The target here is the peptide methionine sulfoxide reductase MsrA from Campylobacter jejuni, an enzyme that repairs oxidized methionine.

Target sequence: MKNIVLGGGCFWCVEAVFERLKGVIDTEVGYSGGNPNPSYESVCNGDGNIEVVKINYDEKQISLLEILTLFFKIHDPTSIDKQGGDIGIQYRSIIFYENEEDKILAQNFIEEQQKIFSKKIVTKISRLQTYYKAENYHQHYFINNPNQGYCQAVIAPKLQKIQSG

The starting design is a 68-residue minibinder made of three helices and a short tail.

Starting binder: NRSNLTPRHDEMLVEALELMREMLQEAYEEGSEQRMAGVIAMVKELLEAYRNGDPEQVKMNYYISLKR

The two are predicted to dock like this:
Amino acid sequence: MKNIVLGGGCFWCVEAVFERLKGVIDTEVGYSGGNPNPSYESVCNGDGNIEVVKINYDEKQISLLEILTLFFKIHDPTSIDKQGGDIGIQYRSIIFYENEEDKILAQNFIEEQQKIFSKKIVTKISRLQTYYKAENYHQHYFINNPNQGYCQAVIAPKLQKIQSG
Amino acid sequence: NRSNLTPRHDEMLVEALELMREMLQEAYEEGSEQRMAGVIAMVKELLEAYRNGDPEQVKMNYYISLKR
């Protein structure tokens, strides 16, 4: 079992994609990269934290490479501080690694992906420092709130595009 | 019970509704009934929070509107 922490827009959206994958054991949404003791409000007001998903996966069923490949399909890794209509530092594209092997894999992955993208990939690769679990009501938000307006307006369409594509 | 709401909550309401109006227009131009229904639900959720005088729910729905 391994973990990777990824930021690529709204963490409700990112979690919704990964929590349904075979080989992903669990997901958790949270904050990292900014001021200590964040809340959803402080992050929304620009405290430097990035919305992230901690993905716990079985490397015998799904590889980090496969996870990063899907991650690059579900967000724009060439967008500095926004993802679609989500504007702000909290939506920045970032890979937080915990060990050297994952750092090297992520670096190599981005080098290969750059051959495909005409714009510069701006995804950061940073060592995970302090990770803060987000408030309980944020966890598995799409599964727990499938009929909520944002879930229907934003998340569900994103999941449908992944299935068709 | 509006006694728990401040003028800042009124500003949040107006700002969120303007963003949701833009989202609804985009969904309409796209022809997406799903997205339109979702935005309408967002409007209803915000208005219910405001009618109930619930400042935390008004703030939550406001921040949700900023995610888009």

Helix 2 of the binder lies near the target's 149-160 stretch. There Q34 and R35 meet P157, M42 rests against G149 and Y150, and E45 hydrogen-bonds to Q148 and the backbone of G149. Helix 3 covers a second patch: K59 pairs with E41, M60 meets Y40 and Y137, Y63 sits among Y40, E41 and C44, and I64 nestles against W12 and Y150. In the tail, K67 reaches C10, W12, Y40, E51 and Y150, while the backbone of R68 hydrogen-bonds to D86. Helix 1 makes no notable contact of its own.

The effects of the swaps were determined computationally, from how each modelled interface scored, and not by experiment; the structures are computed models too. Each variant is compared with the baseline, meaning the best design up to that point.

### Variant 1: positions 45, 63 and 67

Three swaps came together: E45->T, Y63->K and K67->I. In the baseline, the binder's E45 hydrogen-bonded to the target's Q148 and the G149 backbone. Y63 lay against Y40, E41 and C44, with hydrogen bonds to E41 and N45. K67 touched C10, W12 and Y150, hydrogen-bonded to Y40 and formed a salt bridge with E51.

The variant scores far below the baseline, which stays unchanged. The model gave no trustworthy placement for the new side chains, so their contacts can't be read. One plausible factor is charge: isoleucine cannot pair with E51 as lysine does. The three effects can't be separated here.

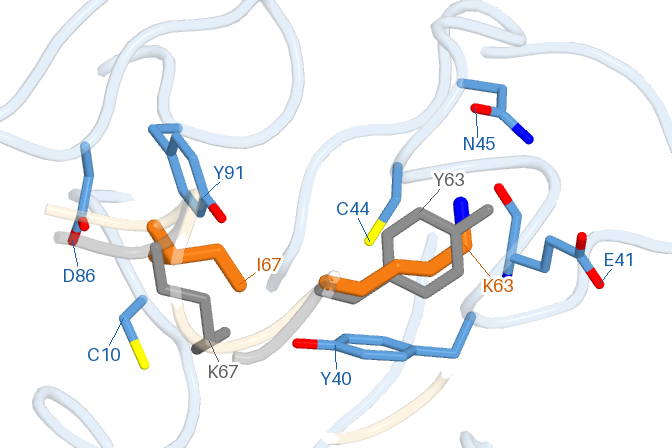
Close-up of Y63->K and K67->I near the target's Y40, E41, C44 and N45, with the old side chains in gray, the new ones in orange and the target's residues in blue. Throughout, dashed lines are the polar contacts of just the one model drawn; the discussion ignores those that don't recur across predictions.

### Variant 2: position 38

A single swap, G38->Q, put a long polar side chain on helix 2 of the binder. The glycine had only grazed the target's G149, Q152 and A153.

Predicted binding is much weaker, and G38 stays in the baseline. The glutamine had no reliable modelled position. Size is the likely issue: glycine has no side chain, and the surface beside it may leave little room for one.

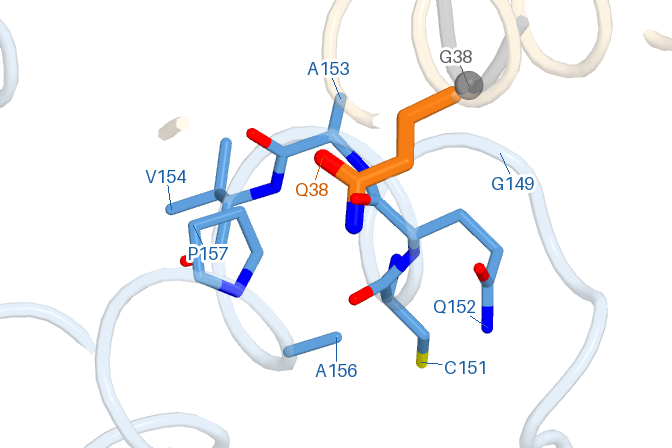
Close-up of G38->Q beside the target's G149, Q152 and A153.

### Variant 3: positions 41, 61 and 64

Here A41->Q, N61->L and I64->A were combined. A41 had brushed G149 of the target, N61 had no lasting contact with it, and I64 sat against W12 and Y150.

This one comes out behind in the prediction, by a clear margin though not a huge one, and the baseline is kept. Q41 now rested on G149, L61 still touched nothing steadily, and A64 kept both W12 and Y150. Alanine offers less greasy surface than isoleucine, which may have thinned that contact, but the trio was tested only as a set.

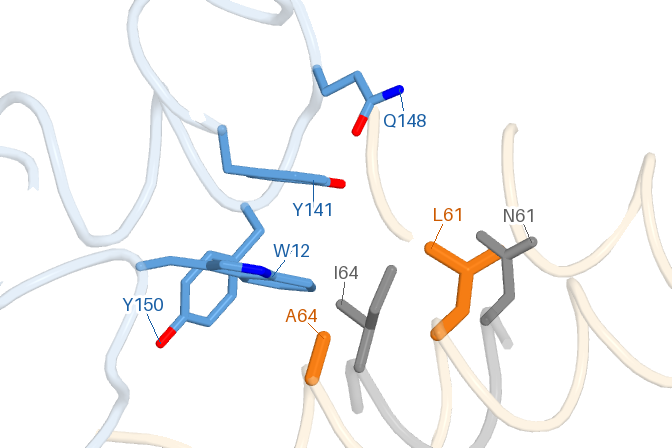
Close-up of N61->L and I64->A near the target's W12 and Y150.

### Variant 4: positions 23, 39 and 64

The swaps were M23->Y on helix 1, V39->R on helix 2 and I64->M on helix 3. M23 had just reached the target's V154 and V39 its A153, both lightly. I64 contacted W12 and Y150.

The combination is predicted to be severely damaging, so none of it carries forward. No dependable placement emerged for any of the three new residues. Arginine is much larger than valine and carries a charge, which may suit poorly a spot next to A153, but the blame can't be assigned to one swap.

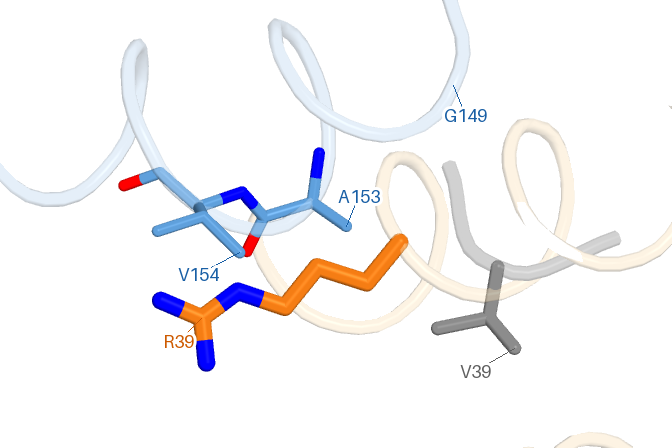
Close-up of V39->R near the target's G149, A153 and V154.

### Variant 5: positions 35, 64 and 68

This variant joined R35->E, I64->V and R68->Y. The side chain of R35 had hydrogen-bonded to the backbone of the target's A153 and lain against P157. I64 had its usual neighbors, W12 and Y150, and R68 used its backbone to hydrogen-bond to D86.

It scores far below the baseline, which stands. None of the new side chains could be placed with confidence. R35->E reverses a charge and removes a side chain that was hydrogen-bonding to A153, a reasonable suspect, though the other two swaps may have contributed.

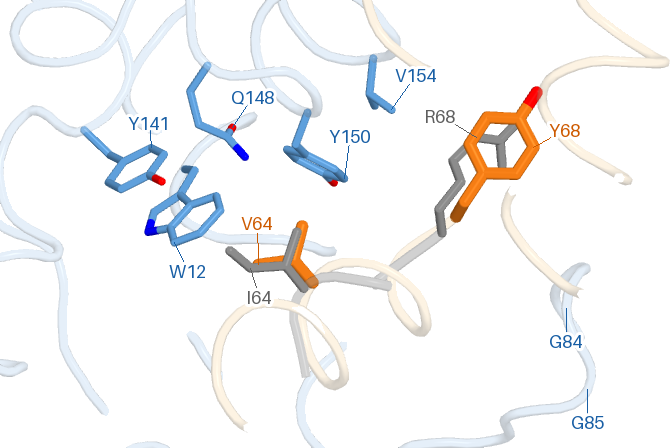
Close-up of I64->V and R68->Y near the target's W12, G84, G85 and Y150.

### Variant 6: positions 45, 66 and 67

E45->A, L66->F and K67->R were made together. E45 held Q148 and the G149 backbone, L66 grazed D86, and K67 made its broad set of contacts, including the salt bridge with E51.

Predicted binding is far weaker, and the baseline does not move. This time the contacts can be read. A45 had no steady partner on the target, F66 settled against I87, and R67 kept all of lysine's contacts while adding F11 and a backbone hydrogen bond to Y150. The binder's Q34, not itself edited, lost P157. Alanine cannot replace glutamate's hydrogen bonds, which may explain part of the drop; the gains at position 67 evidently did not make up for the whole.

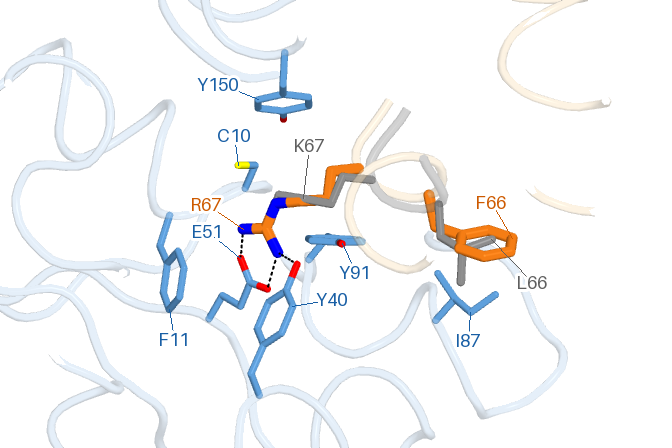
Close-up of L66->F and K67->R near the target's C10, Y40, E51 and I87.

### Variant 7: positions 34, 63 and 68

The set was Q34->N, Y63->V and R68->K. Q34 had lain on the target's P157 and hydrogen-bonded to Q160. Y63 covered Y40, E41 and C44 and hydrogen-bonded to E41 and N45, and R68 offered its backbone to D86.

The result falls a long way behind, leaving the baseline as it was. The new residues had no reliable modelled contacts. Valine has neither the ring nor the hydroxyl of tyrosine, so losses around Y40 and E41 would be unsurprising, but Q34 and R68 changed too.

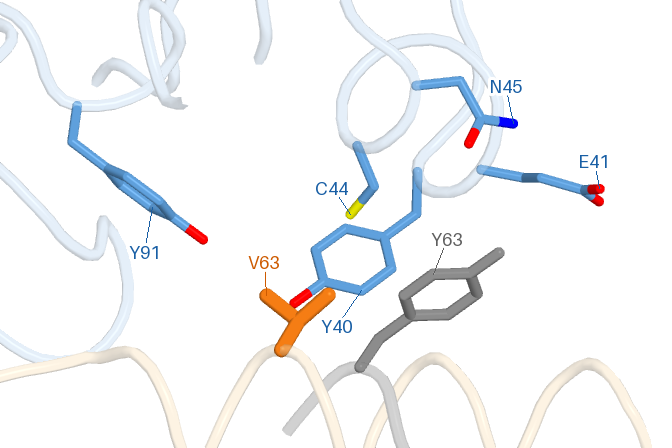
Close-up of Y63->V near the target's Y40, E41, C44 and N45.

### Variant 8: position 42

M42->Y was tested alone. The methionine had rested against the target's G149 and Y150.

The swap is predicted to be strongly damaging, and M42 remains. The tyrosine's placement was too uncertain to interpret. A rigid, bulky ring may simply fit less well than methionine's slim, flexible chain.

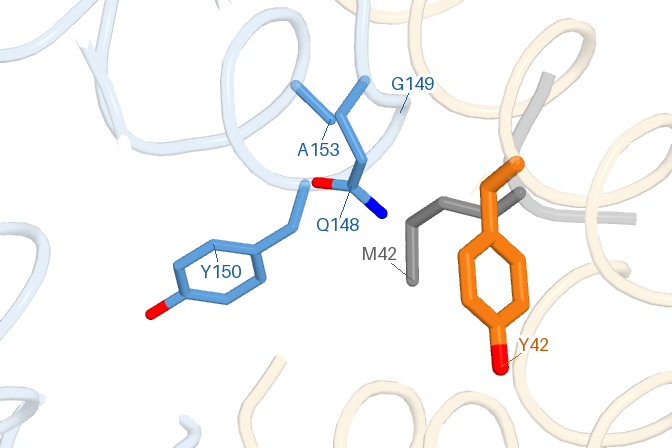
Close-up of M42->Y near the target's G149, Y150 and A153.

### Variant 9: positions 45, 67 and 68

E45->Y, K67->M and R68->Y arrived as a group. They replaced the glutamate that bonded to Q148 and G149, the lysine paired with E51, and the arginine whose backbone met D86.

This variant scores far below the baseline, so all three original residues stay. Again the model was unsure where the new side chains go. Two charged groups with target partners were lost at once, a likely though unproven cause.

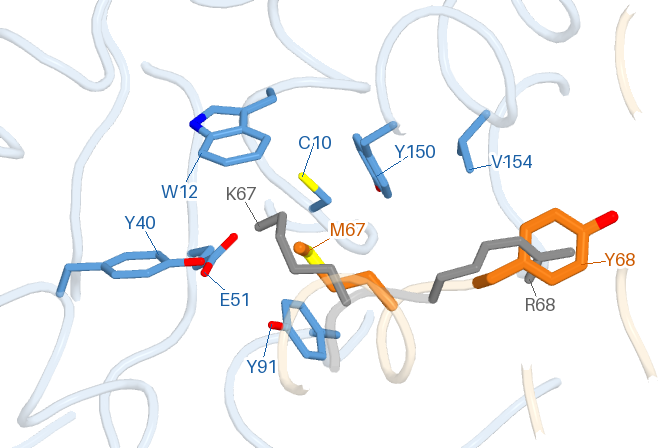
Close-up of K67->M and R68->Y near the target's C10, W12, Y40, E51 and Y91.

### Variant 10: position 34

Q34->N was now made on its own. The two residues share the same amide group, but asparagine is one carbon shorter. Q34 had touched P157 and hydrogen-bonded to Q160.

Even alone, the swap comes out far behind in the prediction, and glutamine is retained. N34 had no confident placement. The shorter reach is the simplest explanation.

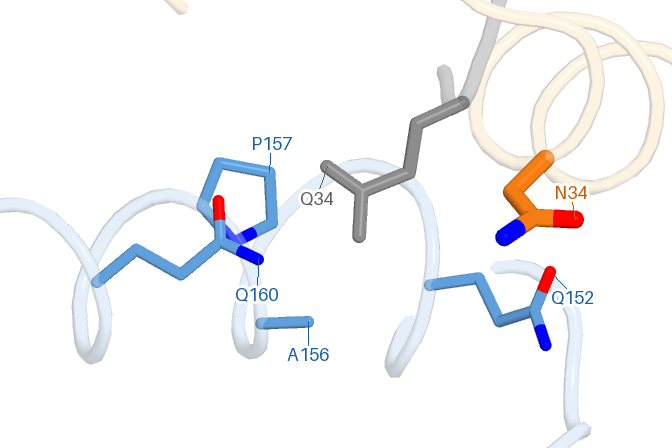
Close-up of Q34->N near the target's P157 and Q160.

### Variant 11: position 42

Position 42 was tried again with M42->S, replacing the long, greasy side chain against G149 and Y150 with a small polar one.

Predicted binding is much weaker, and the baseline holds. The model did not fix the serine's position convincingly. Serine probably lacks the size and greasiness to cover this patch.

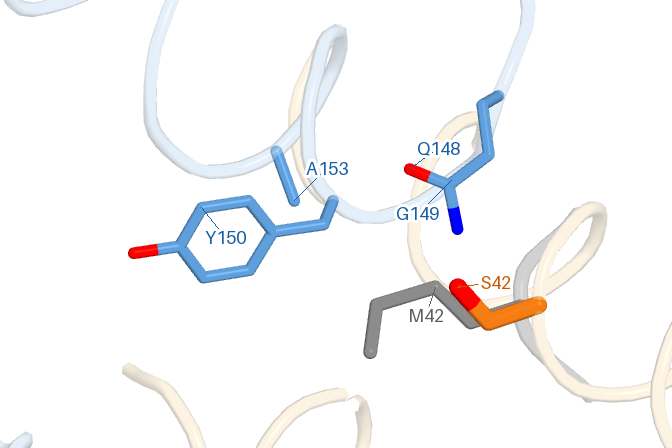
Close-up of M42->S near the target's G149 and Y150.

### Variant 12: positions 25, 41 and 60

Q25->E, A41->I and M60->F were combined. Q25, on helix 1, had no steady contact with the target. A41 only skimmed G149, and M60 lay against Y40 and Y137.

This variant comes out clearly ahead in the prediction, and all three swaps enter the new baseline. E25 still touched nothing steadily on the target. I41 now rested on G149, while F60 left Y40 but kept Y137 and gained W12 and Y141. An aromatic ring among aromatic neighbors is a plausible benefit, as is the larger greasy side chain at 41, but no variant separates the three.

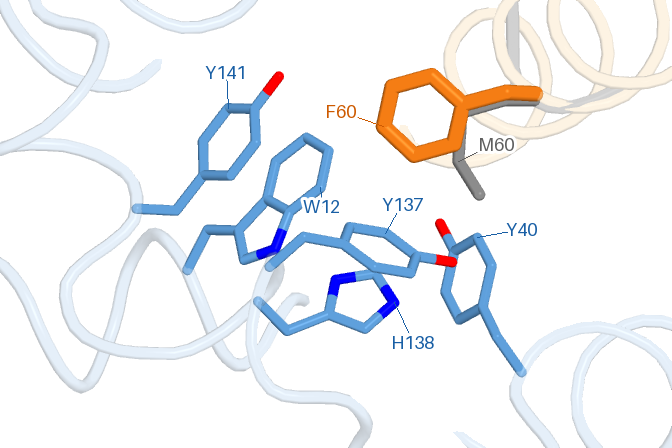
Close-up of M60->F near the target's W12, Y40, Y137 and Y141.

### Variant 13: position 34

On the updated baseline, Q34->L replaced the amide with a greasy side chain of similar size. Q34 now lay on P157, with no hydrogen bond to Q160 in this model.

The swap is predicted to be highly damaging, and Q34 stays. The leucine could not be placed reliably. Losing the polar amide is a possible cause, although the one listed contact, with a proline, does not show why it would matter so much.

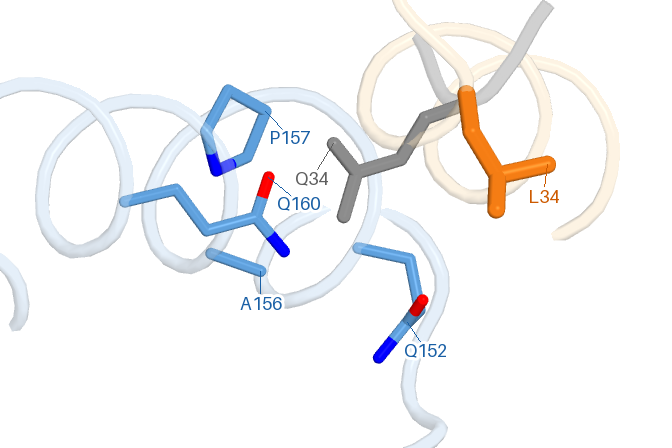
Close-up of Q34->L near the target's P157 and Q160.

### Variant 14: position 63

Y63->T was made alone. The tyrosine lay against Y40, E41 and C44 of the target and hydrogen-bonded to E41.

It scores far below the baseline, which keeps its tyrosine. No confident position was found for T63. Threonine retains a hydroxyl but has no ring, so the loss of aromatic bulk is the likely trouble.

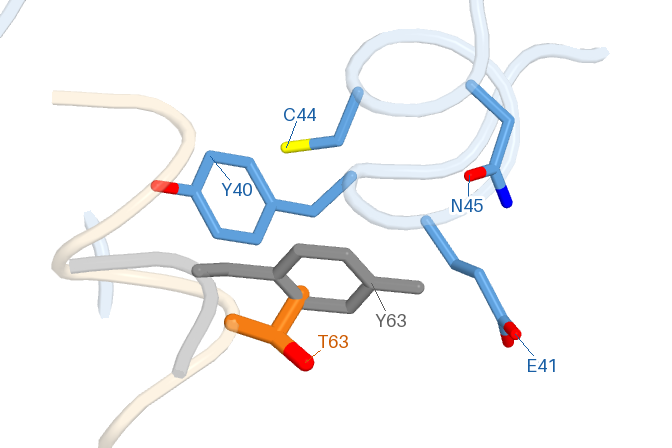
Close-up of Y63->T near the target's Y40, E41, C44 and N45.

### Variant 15: positions 60, 66 and 67

The swaps were F60->V, L66->I and K67->F. F60 held W12, Y137 and Y141, L66 skimmed Y91, and K67 still bridged to E51 while touching C10, W12, Y40 and Y150.

Predicted binding drops sharply, and nothing is carried forward. The new side chains lacked trustworthy positions. Phenylalanine cannot form lysine's salt bridge, and valine is smaller than the ring it replaced; either could have hurt.

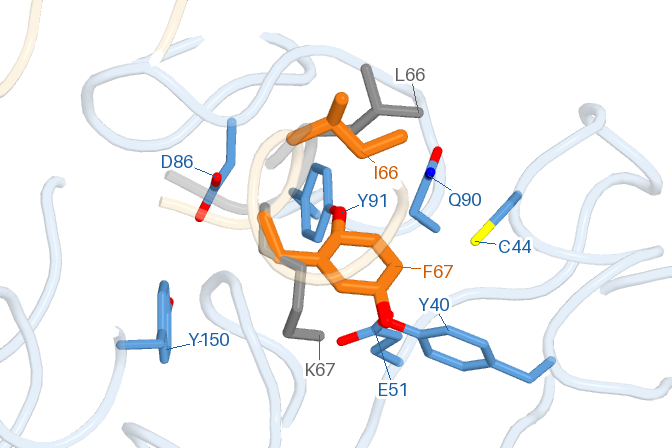
Close-up of L66->I and K67->F near the target's Y40, E51, Y91 and Y150.

### Variant 16: position 35

R35->L was a single swap. The arginine's side chain hydrogen-bonded to the backbone of A153 and lay against P157.

The variant lands far behind the baseline, so R35 remains. L35 could be placed, resting on A153, but the hydrogen bond and the P157 contact were gone. Leucine has no polar group to restore that bond, which fits the result.

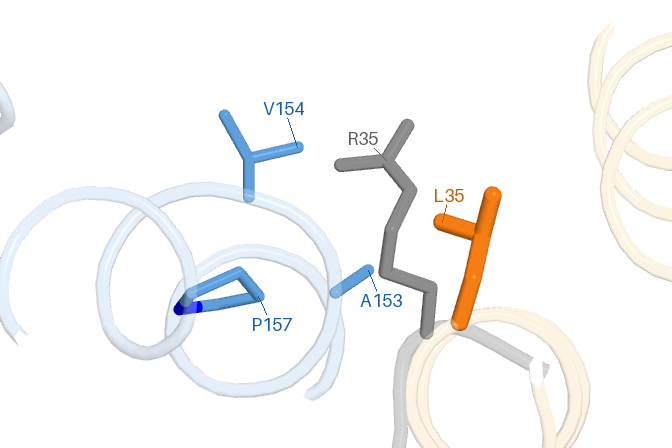
Close-up of R35->L near the target's A153 and P157.

### Variant 17: positions 38, 63 and 67

G38->Q, Y63->K and K67->H were combined. G38 grazed G149, Q152 and A153, Y63 covered Y40, E41 and C44, and K67 paired with E51.

The trio is predicted to be severely damaging, and the baseline is unchanged. None of the new side chains had a dependable pose. G38->Q had already scored far lower alone, so it may account for much of this; the other two can't be judged separately.

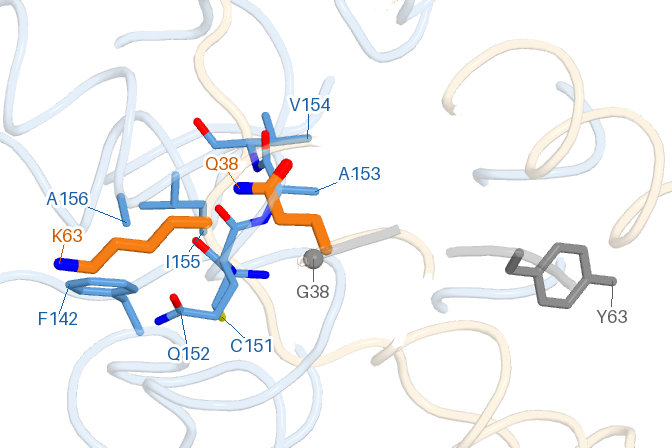
Close-up of G38->Q and Y63->K near the target's Q152, A153 and V154.

### Variant 18: position 64

I64->V, part of an earlier trio, was tested by itself. It trims one carbon from a side chain that rested on W12 and Y150.

Predicted binding is plainly stronger, and V64 joins the baseline. It kept the same two neighbors, so the contacts do not explain the gain. A slightly smaller greasy side chain may fit a little better there.

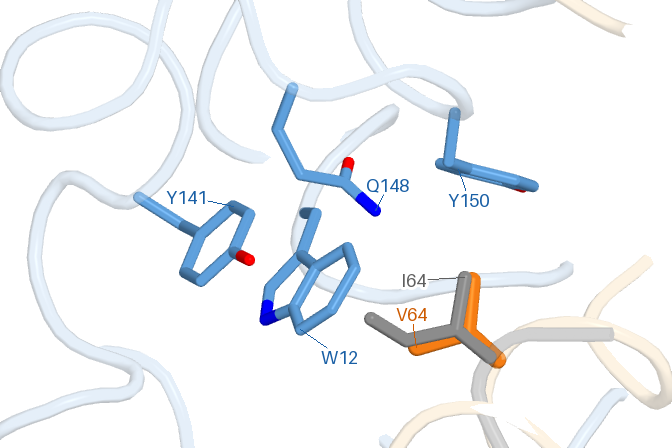
Close-up of I64->V near the target's W12, Y141 and Y150.

### The final design and what this target wants

The overall best is the last baseline, carrying Q25->E, A41->I, M60->F and I64->V. It scores far above the starting design, and its interface is modelled with confidence.

Final binder: NRSNLTPRHDEMLVEALELMREMLEEAYEEGSEQRMAGVIIMVKELLEAYRNGDPEQVKFNYYVSLKR

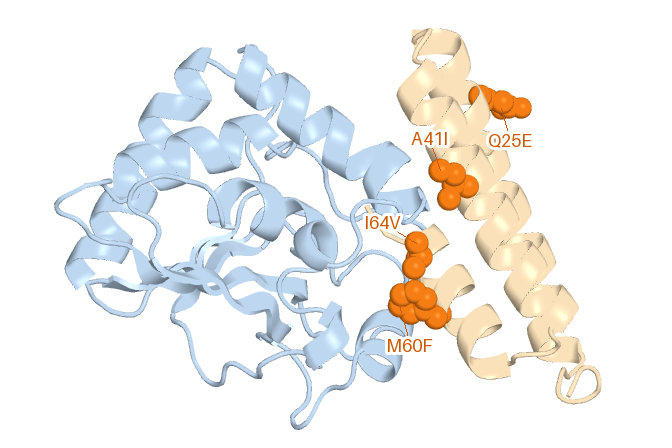
The whole final complex, with the target in pale blue, the binder in pale orange and the side chains that differ from the start as orange spheres.

Along helix 2, the predictions favor keeping Q34, since both a shorter amide and a greasy leucine scored far lower. They favor arginine at 35, where it reaches the A153 backbone and P157, and a slim, greasy methionine at 42 against G149 and Y150. Position 38 is best left as glycine. Isoleucine at 41 belongs to a successful set, but its own share is unknown. Glutamate at 45 has clear partners in Q148 and G149; every variant that replaced it did far worse, though always with other swaps.

Along helix 3, position 63 calls for tyrosine beside Y40, E41 and C44, and threonine alone was enough to undo the prediction. Position 60 appears to suit phenylalanine among W12, Y137 and Y141, with the doubt that comes from grouped swaps. Position 64 wants a modest greasy side chain, with valine ahead of isoleucine.

In the tail, K67 combines a salt bridge to E51 with contacts to C10, W12, Y91 and Y150. Every replacement appeared in a poor combination, even arginine, which kept the salt bridge, so lysine is the safer choice rather than a proven need. R68 was likewise changed only in groups that did badly.

The predictions advise against crowding G38, removing the polar groups at 34 and 35, or giving up the ring at 63.